# Tuning a nanobody against a Rho-binding antiterminator

The target is the Rho-binding antiterminator from an unclassified Pseudoalteromonas.

Target sequence: MAYMPISCEQHDQIEIYCMRHNEVSVTLHSGEQFCARAEDVGIVSGQGEWLHFSNHASVRLDQIKAISLA

Starting nanobody, numbered sequentially along the chain: EVQLVESGGGLVQAGGSLRLSCAASGFTFPIIIMYWYRQAPGKEREWVAAIFSDGSTNYADSVKGRFTISRDNSKNTVYLQMNSLKPEDTAVYYCNVEADDDDGTIYHYWGQGTQVTVSS

Modelled complex:
């Protein structure tokens, strides 16, 4: 599987989504798509950086193919 | 062989409590996250709670303040303490484990589920 690392610009946008508690549309490199409310982003010790939602399981940032406002 | 065995389900009256357990065995990769999901009849499976390897936790809004996820590393077991149960919590509860192998592939392993029924 080929993937692109999340860009600094996309990371900054994700931080804004979390601060504003936005509903986001997420596409993963696996092909899964969902909408969920962004809640927080942060490093889990030894496990990379994760985006947490109020209504969906967290995803590691490198799993994200695309993310935008829902 | 990887095994996830849920237990602790049953029938309880509204306002009551149950504690679910999920014993994990047979893993040769580090377990990153342990999850609880649930599925009510006629509905899609939904995420309930997660606990990460560093002990941090996250909860769905629908259970926040009522449910507590925990793990016992000495027993390789994750728990879900469910308090103030409502009829809407009636579902089959599934344990799920996320593990990462050497090539960066994320694997999900599912238990067979335990039934929780909350009567009014």
């Amino acid at each position: 599987m080929a993937y692109m690392p999340i860009s600094c610009e996309q990371h900054d946008q994700i931080e804004i989504y979390c601060m504003r508690h936005n509903e986001v549309s997420v596409t993963l490199h696996s092909g899964e798509q969902f909408c969920a409310r962004a809640e927080d982003v942060g490093i889990v010790s030894g496990q990379g950086e994760w985006l947490h939602f109020s209504n969906h399981a967290s995803v590691r940032l490198d799993q994200i193919k695309a993310i935008s406002l829902a | 062989e990887v095994q996830l065995v849920e237990s602790g389900g049953g029938l309880v009256q509204a306002g009551g409590s149950l504690r679910l357990s999920c014993a994990a065995s047979g893993f040769t990769f580090p377990i990153i996250i342990m999850y609880w999901y649930r599925q009510a009849p006629g509905k899609e499976r939904e995420w309930v709670a997660a606990i990460f390897s560093d002990g941090s936790t996250n909860y769905a809004d629908s259970v926040k303040g009522r449910f507590t996820i925990s793990r016992d590393n000495s027993k390789n077991t994750v728990y879900l303490q469910m308090n103030s149960l409502k009829p809407e919590d009636t579902a089959v509860y599934y344990c799920n484990v996320e593990a990462d192998d050497d090539d960066g592939t994320i694997y999900h392993y599912w238990g067979q589920g335990t039934q929780v029924t909350v009567s009014s």

All structures and binding effects here are computed, and none has been tested experimentally.

## 1. What do D54W and Y59Q do in CDR2?

Together, D54W and Y59Q sharply decrease predicted affinity. In the starting design, Asp54 rests against target Val44 and hydrogen-bonds to the Ser45 backbone, while Tyr59 grazes target Ser54. The variant cannot be placed reliably on the target, and neither mutation can be blamed alone. The starting design remains the current lead.

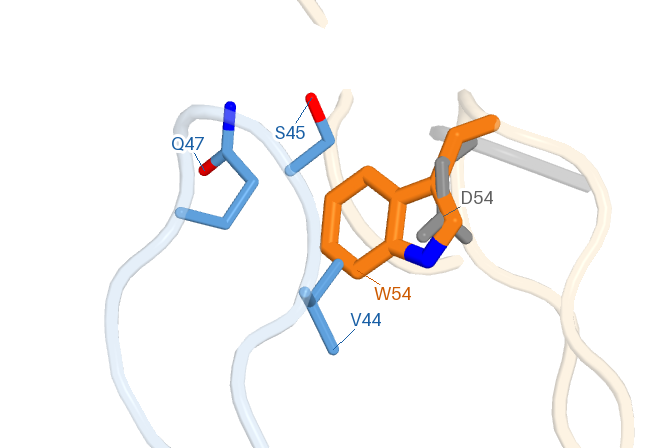
D54W laid onto the earlier pose, with the old side chain gray, the new one orange, and target Val44, Ser45 and Gln47 blue. Here and below, any dashes link polar atoms that lie close in one sampled model; only those that persist from model to model count as bonds in the text.

## 2. How about D54Y and Y59F?

D54Y with Y59F makes a far poorer predicted binder, again with an uncertain binding mode. Position 59 loses only a hydroxyl this time, so suspicion falls on position 54, where a bulky ring may be unable to replace aspartate against the target backbone.

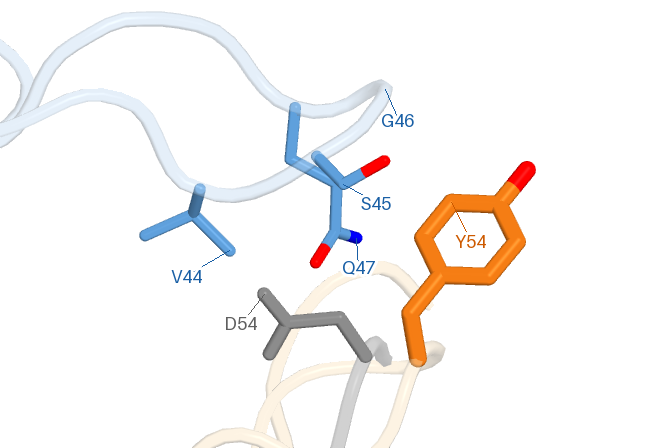
D54Y beside target Val44, Ser45, Gly46 and Gln47.

## 3. What does D100V change in CDR3?

D100V is predicted to be neutral. Binder Asp100 forms a salt bridge with target Arg60, whereas valine finds no lasting partner. The bridge seems to add little net benefit, perhaps because pairing charges means stripping water from them. The current lead is unchanged.

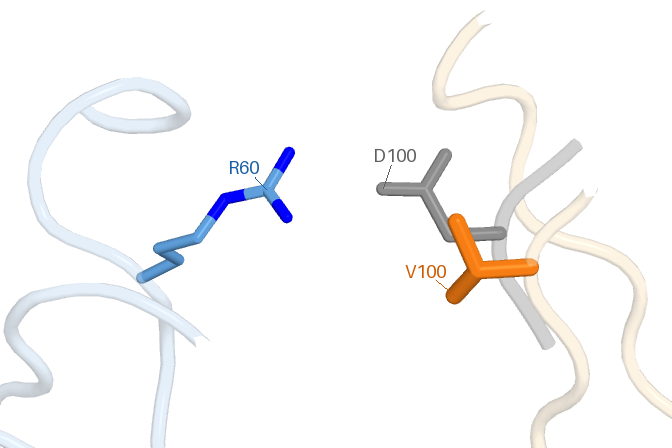
D100V with target Arg60.

## 4. How does F52L fare in CDR2?

With F52L, the modelled interaction gets much weaker. Binder Phe52 nestles against target Val44, Trp50 and His52, and the leucine variant has no dependable placement. Leucine is also hydrophobic, which suggests that this patch needs the breadth and flatness of an aromatic ring.

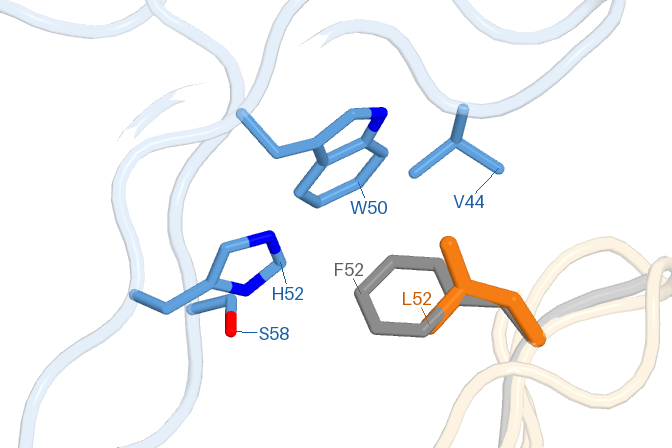
F52L overlaid on the earlier pose, with target Val44, Trp50, His52 and Ser58.

## 5. What happens with F52S and N58R?

The combination of F52S and N58R is predicted to be deleterious. Serine removes the binder's Phe52 ring, and arginine replaces an asparagine that both touches and hydrogen-bonds to target His52. No convincing complex emerges, so the contacts cannot explain why the setback is smaller than with F52L.

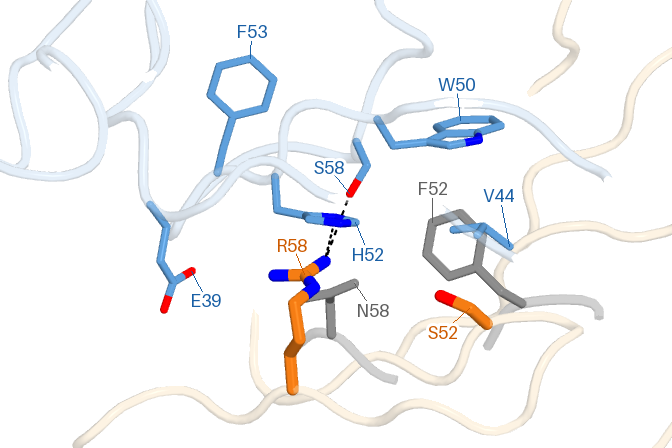
F52S and N58R among target Glu39, Val44, Trp50, His52, Phe53 and Ser58.

## 6. What is the effect of F52V?

F52V leaves the nanobody far less likely to bind, by the model. Its position on the target becomes uncertain, plausibly because a short, branched valine cannot span target Val44, Trp50 and His52 as phenylalanine does.

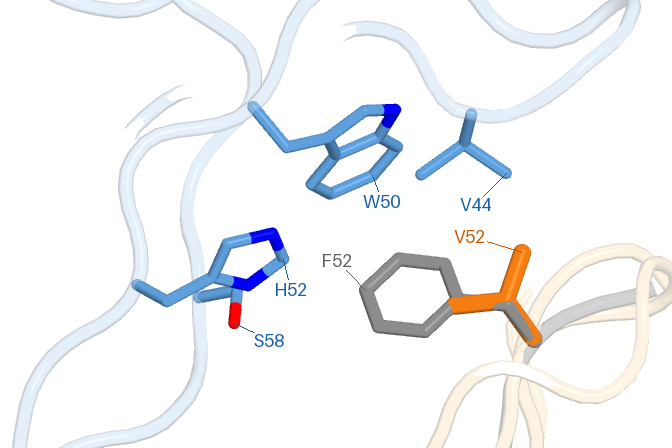
F52V superimposed on the earlier pose, near target Val44, Trp50, His52 and Ser58.

## 7. What do I106L and H108K do in CDR3?

Predicted affinity increases with I106L and H108K, and both enter the current lead. Binder Ile106 lies against target Gln63, while leucine meets Trp50 and Arg60 instead. The binder also gains a backbone hydrogen bond from Gly104 to target Arg60.

Position 108 has no persistent target contact before or after. Leucine's different branching is therefore the likelier explanation, although this step does not separate the two mutations.

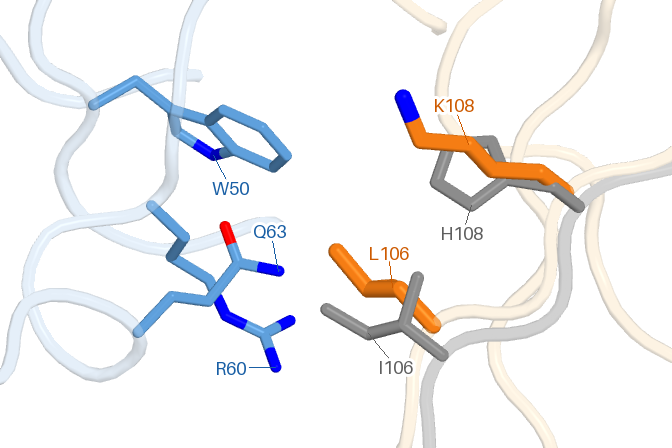
I106L and H108K with target Trp50, Arg60 and Gln63.

## 8. How do I33L and D54Y combine?

I33L plus D54Y is predicted to be strongly deleterious. In the current lead, Ile33 of CDR1 leans on target Trp50, and Asp54 hydrogen-bonds to the target's Ser45 backbone. The variant has no trustworthy placement. It shares D54Y with step 2, though I33L may also contribute.

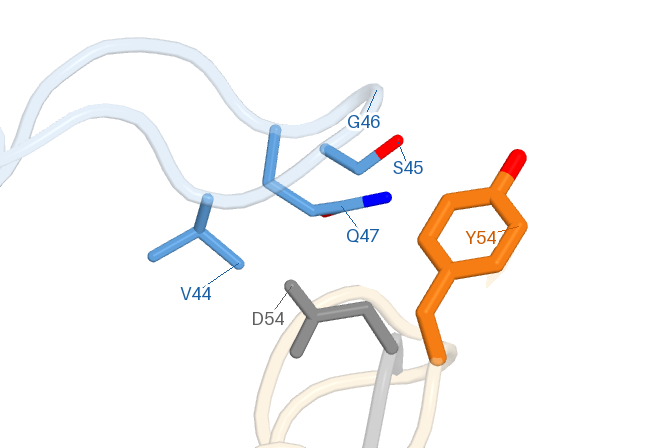
D54Y near target Val44, Ser45, Gly46 and Gln47.

## 9. What about I32V with T105N?

I32V with T105N gives a poorer predicted binder, so neither is kept. In CDR1, Ile32 touches target Gln47, and valine touches both Gln47 and Trp50. CDR3 position 105 has no stable contact with either side chain. These contacts do not account for the decline.

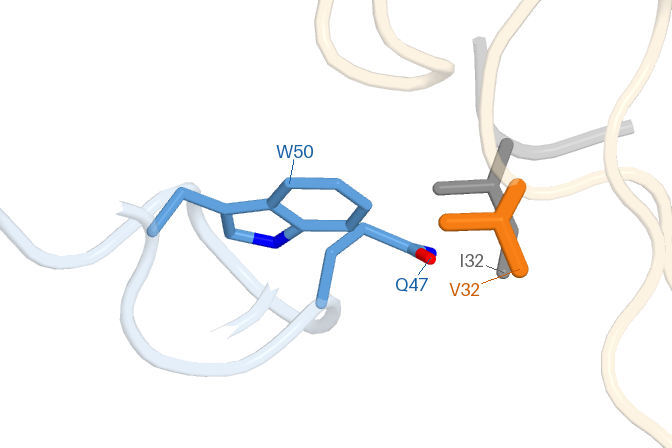
I32V beside target Gln47 and Trp50.

## 10. Where do I32R and F52L take the design?

The modelled interaction gets far weaker with I32R and F52L, and no reliable arrangement is found. A long, charged side chain replaces binder Ile32 next to target Gln47. Its effect is hard to judge, since F52L alone already causes a large predicted loss.

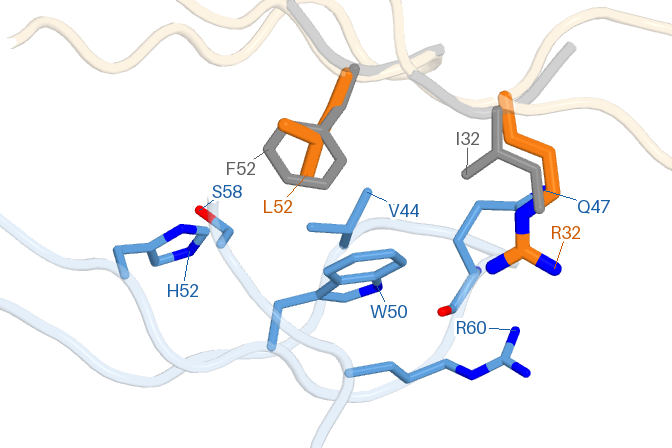
I32R and F52L laid onto the earlier pose, with target Val44, Gln47, Trp50, His52, Ser58 and Arg60.

## 11. What follows from F52E and E98G?

Predicted affinity decreases steeply with F52E and E98G, and the binding mode is unresolved. Glutamate puts a charge where binder Phe52 meets a largely nonpolar patch, which is probably costly. Glycine removes the light touch of binder Glu98 on target Trp50 and may also loosen CDR3.

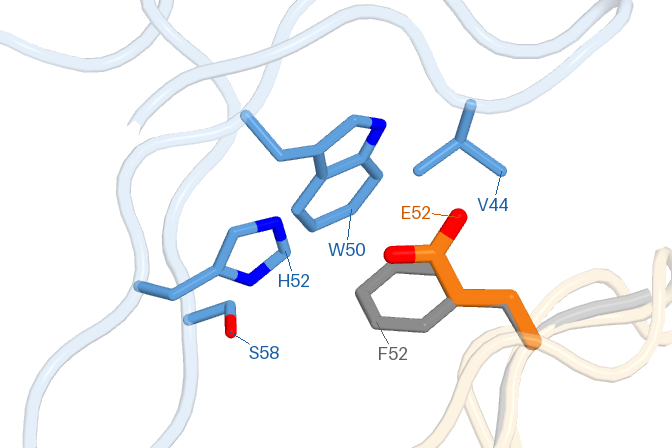
F52E overlaid on the earlier pose, beside target Val44, Trp50, His52 and Ser58.

## 12. How do F52V and D54T fare together?

By the model, the F52V and D54T variant is much less likely to bind. It alters both the ring facing target Trp50 and the aspartate bonded to target Ser45, and cannot be placed with confidence. F52V alone does similar damage, so this says little about threonine.

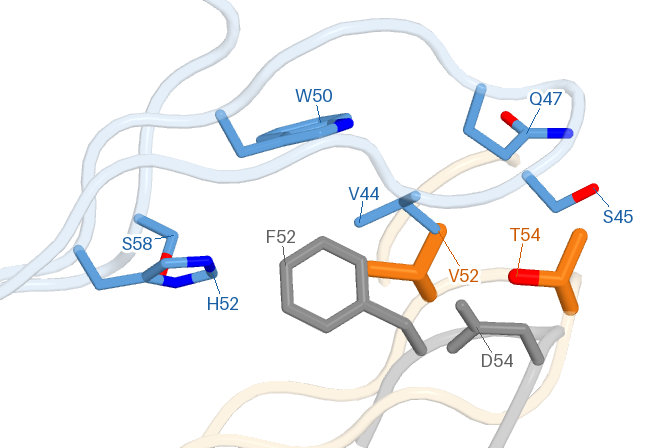
F52V and D54T with target Val44, Ser45, Gln47, Trp50, His52 and Ser58.

## 13. What does E98I do in CDR3?

E98I is predicted to be deleterious. Binder Glu98 only brushes target Trp50, and isoleucine makes no sustained contact. Binder Leu106 also loses its packing against Trp50, suggesting that Glu98 matters indirectly by helping to position the loop.

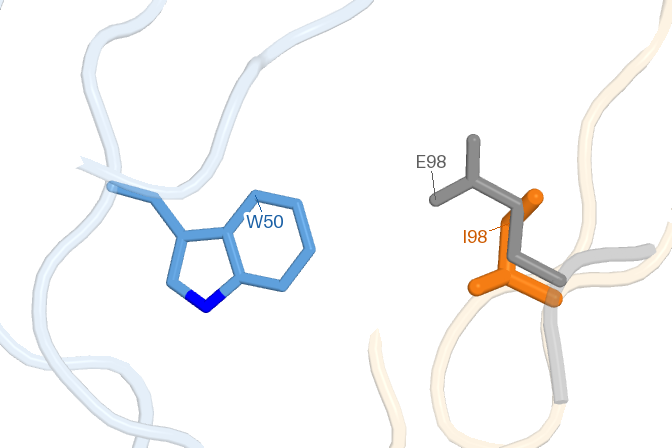
E98I with target Trp50.

## 14. What do I32V and I33V change in CDR1?

The modelled interaction gets stronger with I32V and I33V, and both join the current lead. Binder Val32 adds target Trp50 to the existing Gln47 contact, while position 33 retreats to a faint touch on Trp50. Nearby, binder Tyr35 gains a hydrogen bond to the target's Ser58 backbone.

Two shorter side chains may let the loop settle more comfortably. Val32 makes the same contacts in step 9, so those alone seem insufficient.

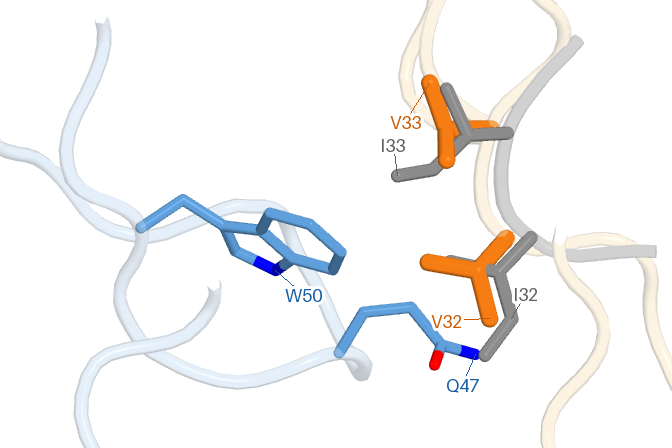
I32V and I33V beside target Gln47 and Trp50.

## 15. What does T105N do on its own?

T105N leaves predicted affinity essentially unchanged and is not carried forward. Binder Thr105 has no regular partner, and asparagine merely skims target Met1. This peripheral location may explain the tolerance, though the background differs from that of step 9.

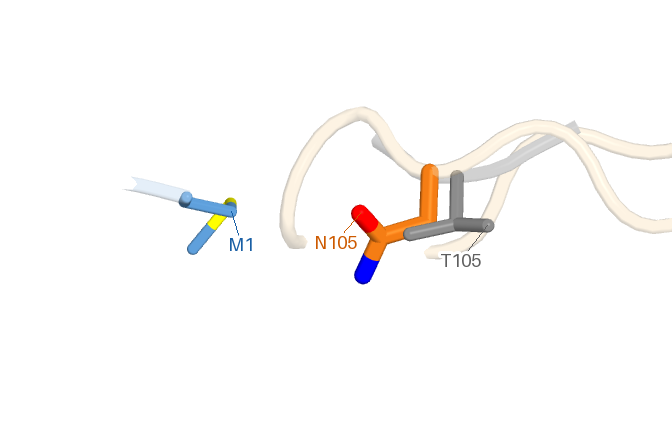
T105N near target Met1.

## 16. How does CDR3 respond to G104A?

G104A is predicted to be neutral, and the current lead keeps glycine. The backbone hydrogen bond to target Arg60 is present with either residue, and the added methyl group appears to be accommodated without contributing much.

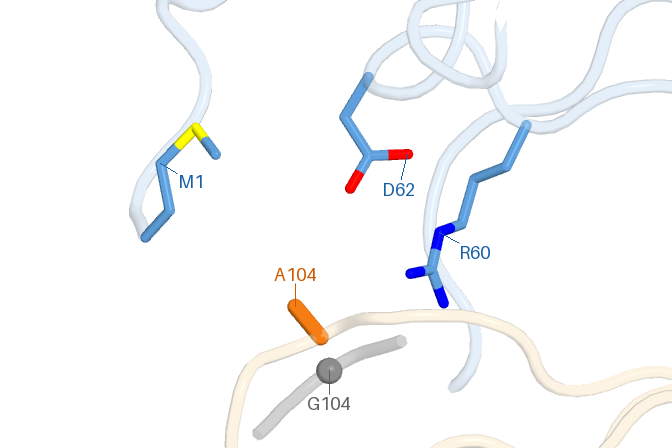
G104A with target Met1, Arg60 and Asp62.

## 17. What is the effect of D100A?

D100A yields a better predicted binder, which becomes the current lead. It gives up the salt bridge to target Arg60 for a glancing contact with Gln47, a trade that does not itself explain the gain. Valine was neutral here in an earlier background, so charge removal may not be the whole story. Alanine's small size could also suit the loop.

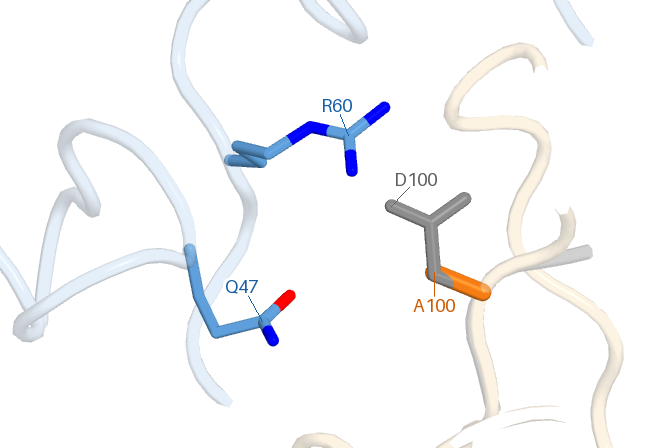
D100A with target Gln47 and Arg60.

## 18. How does L106F fare?

Predicted affinity decreases with L106F, so leucine stays. Both side chains contact target Trp50, Arg60 and Gln63. With the partners unchanged, the cause is unclear, but a larger, rigid ring may fit this site less well.

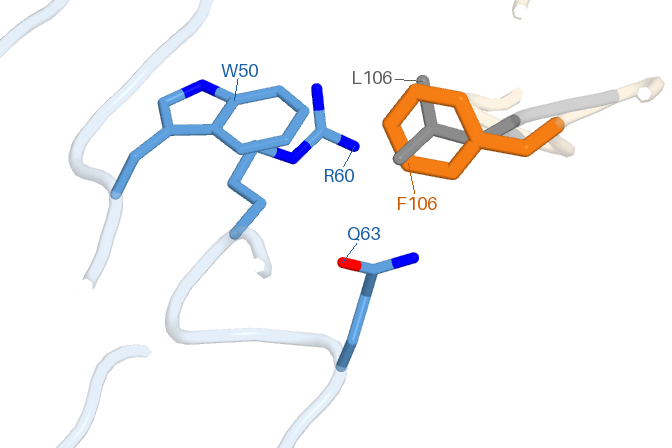
L106F among target Trp50, Arg60 and Gln63.

## What this target wants from a binder

The best design carries I32V, I33V, D100A, I106L and H108K. It is a far better predicted binder than the starting nanobody, and its interface is modelled with confidence.

Final sequence: EVQLVESGGGLVQAGGSLRLSCAASGFTFPIVVMYWYRQAPGKEREWVAAIFSDGSTNYADSVKGRFTISRDNSKNTVYLQMNSLKPEDTAVYYCNVEAADDDGTLYKYWGQGTQVTVSS

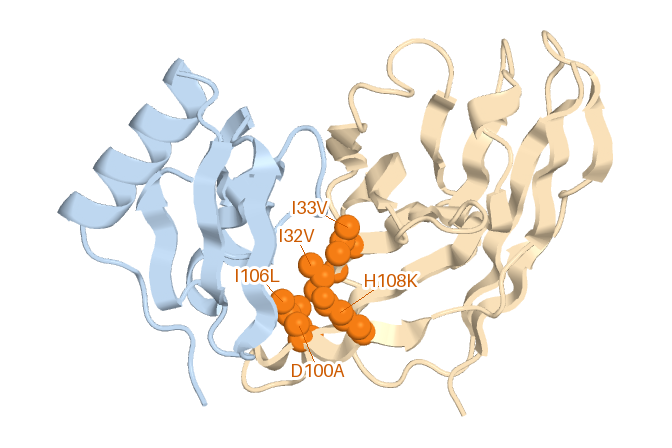
The final complex, with the target pale blue, the binder pale orange and the side chains that differ from the start as orange spheres.

The predictions favor an aromatic anchor, binder Phe52, against target Val44, Trp50 and His52. Around the same tryptophan they favor modest aliphatic side chains: valines at binder positions 32 and 33, taken together, and leucine at 106. Alanine suits position 100, where the salt bridge appears dispensable. Asp54 and Asn58 supply hydrogen bonds to target Ser45 and His52 and look worth keeping, although neither was mutated alone.

Other modelled contacts come from positions that were never varied. Binder Tyr35 meets target Ala57 and Ser58, and framework Trp47 covers target Asn55, His56 and Ala57. Framework Asp61 and Lys64 form salt bridges with target Arg37 and Glu39, respectively.

The predictions argue against replacing Phe52 with a smaller or charged residue, putting bulky rings at 106 and probably 54, or exchanging Glu98 for isoleucine. Around target Trp50, they favor a matching shape over simply adding hydrophobic bulk.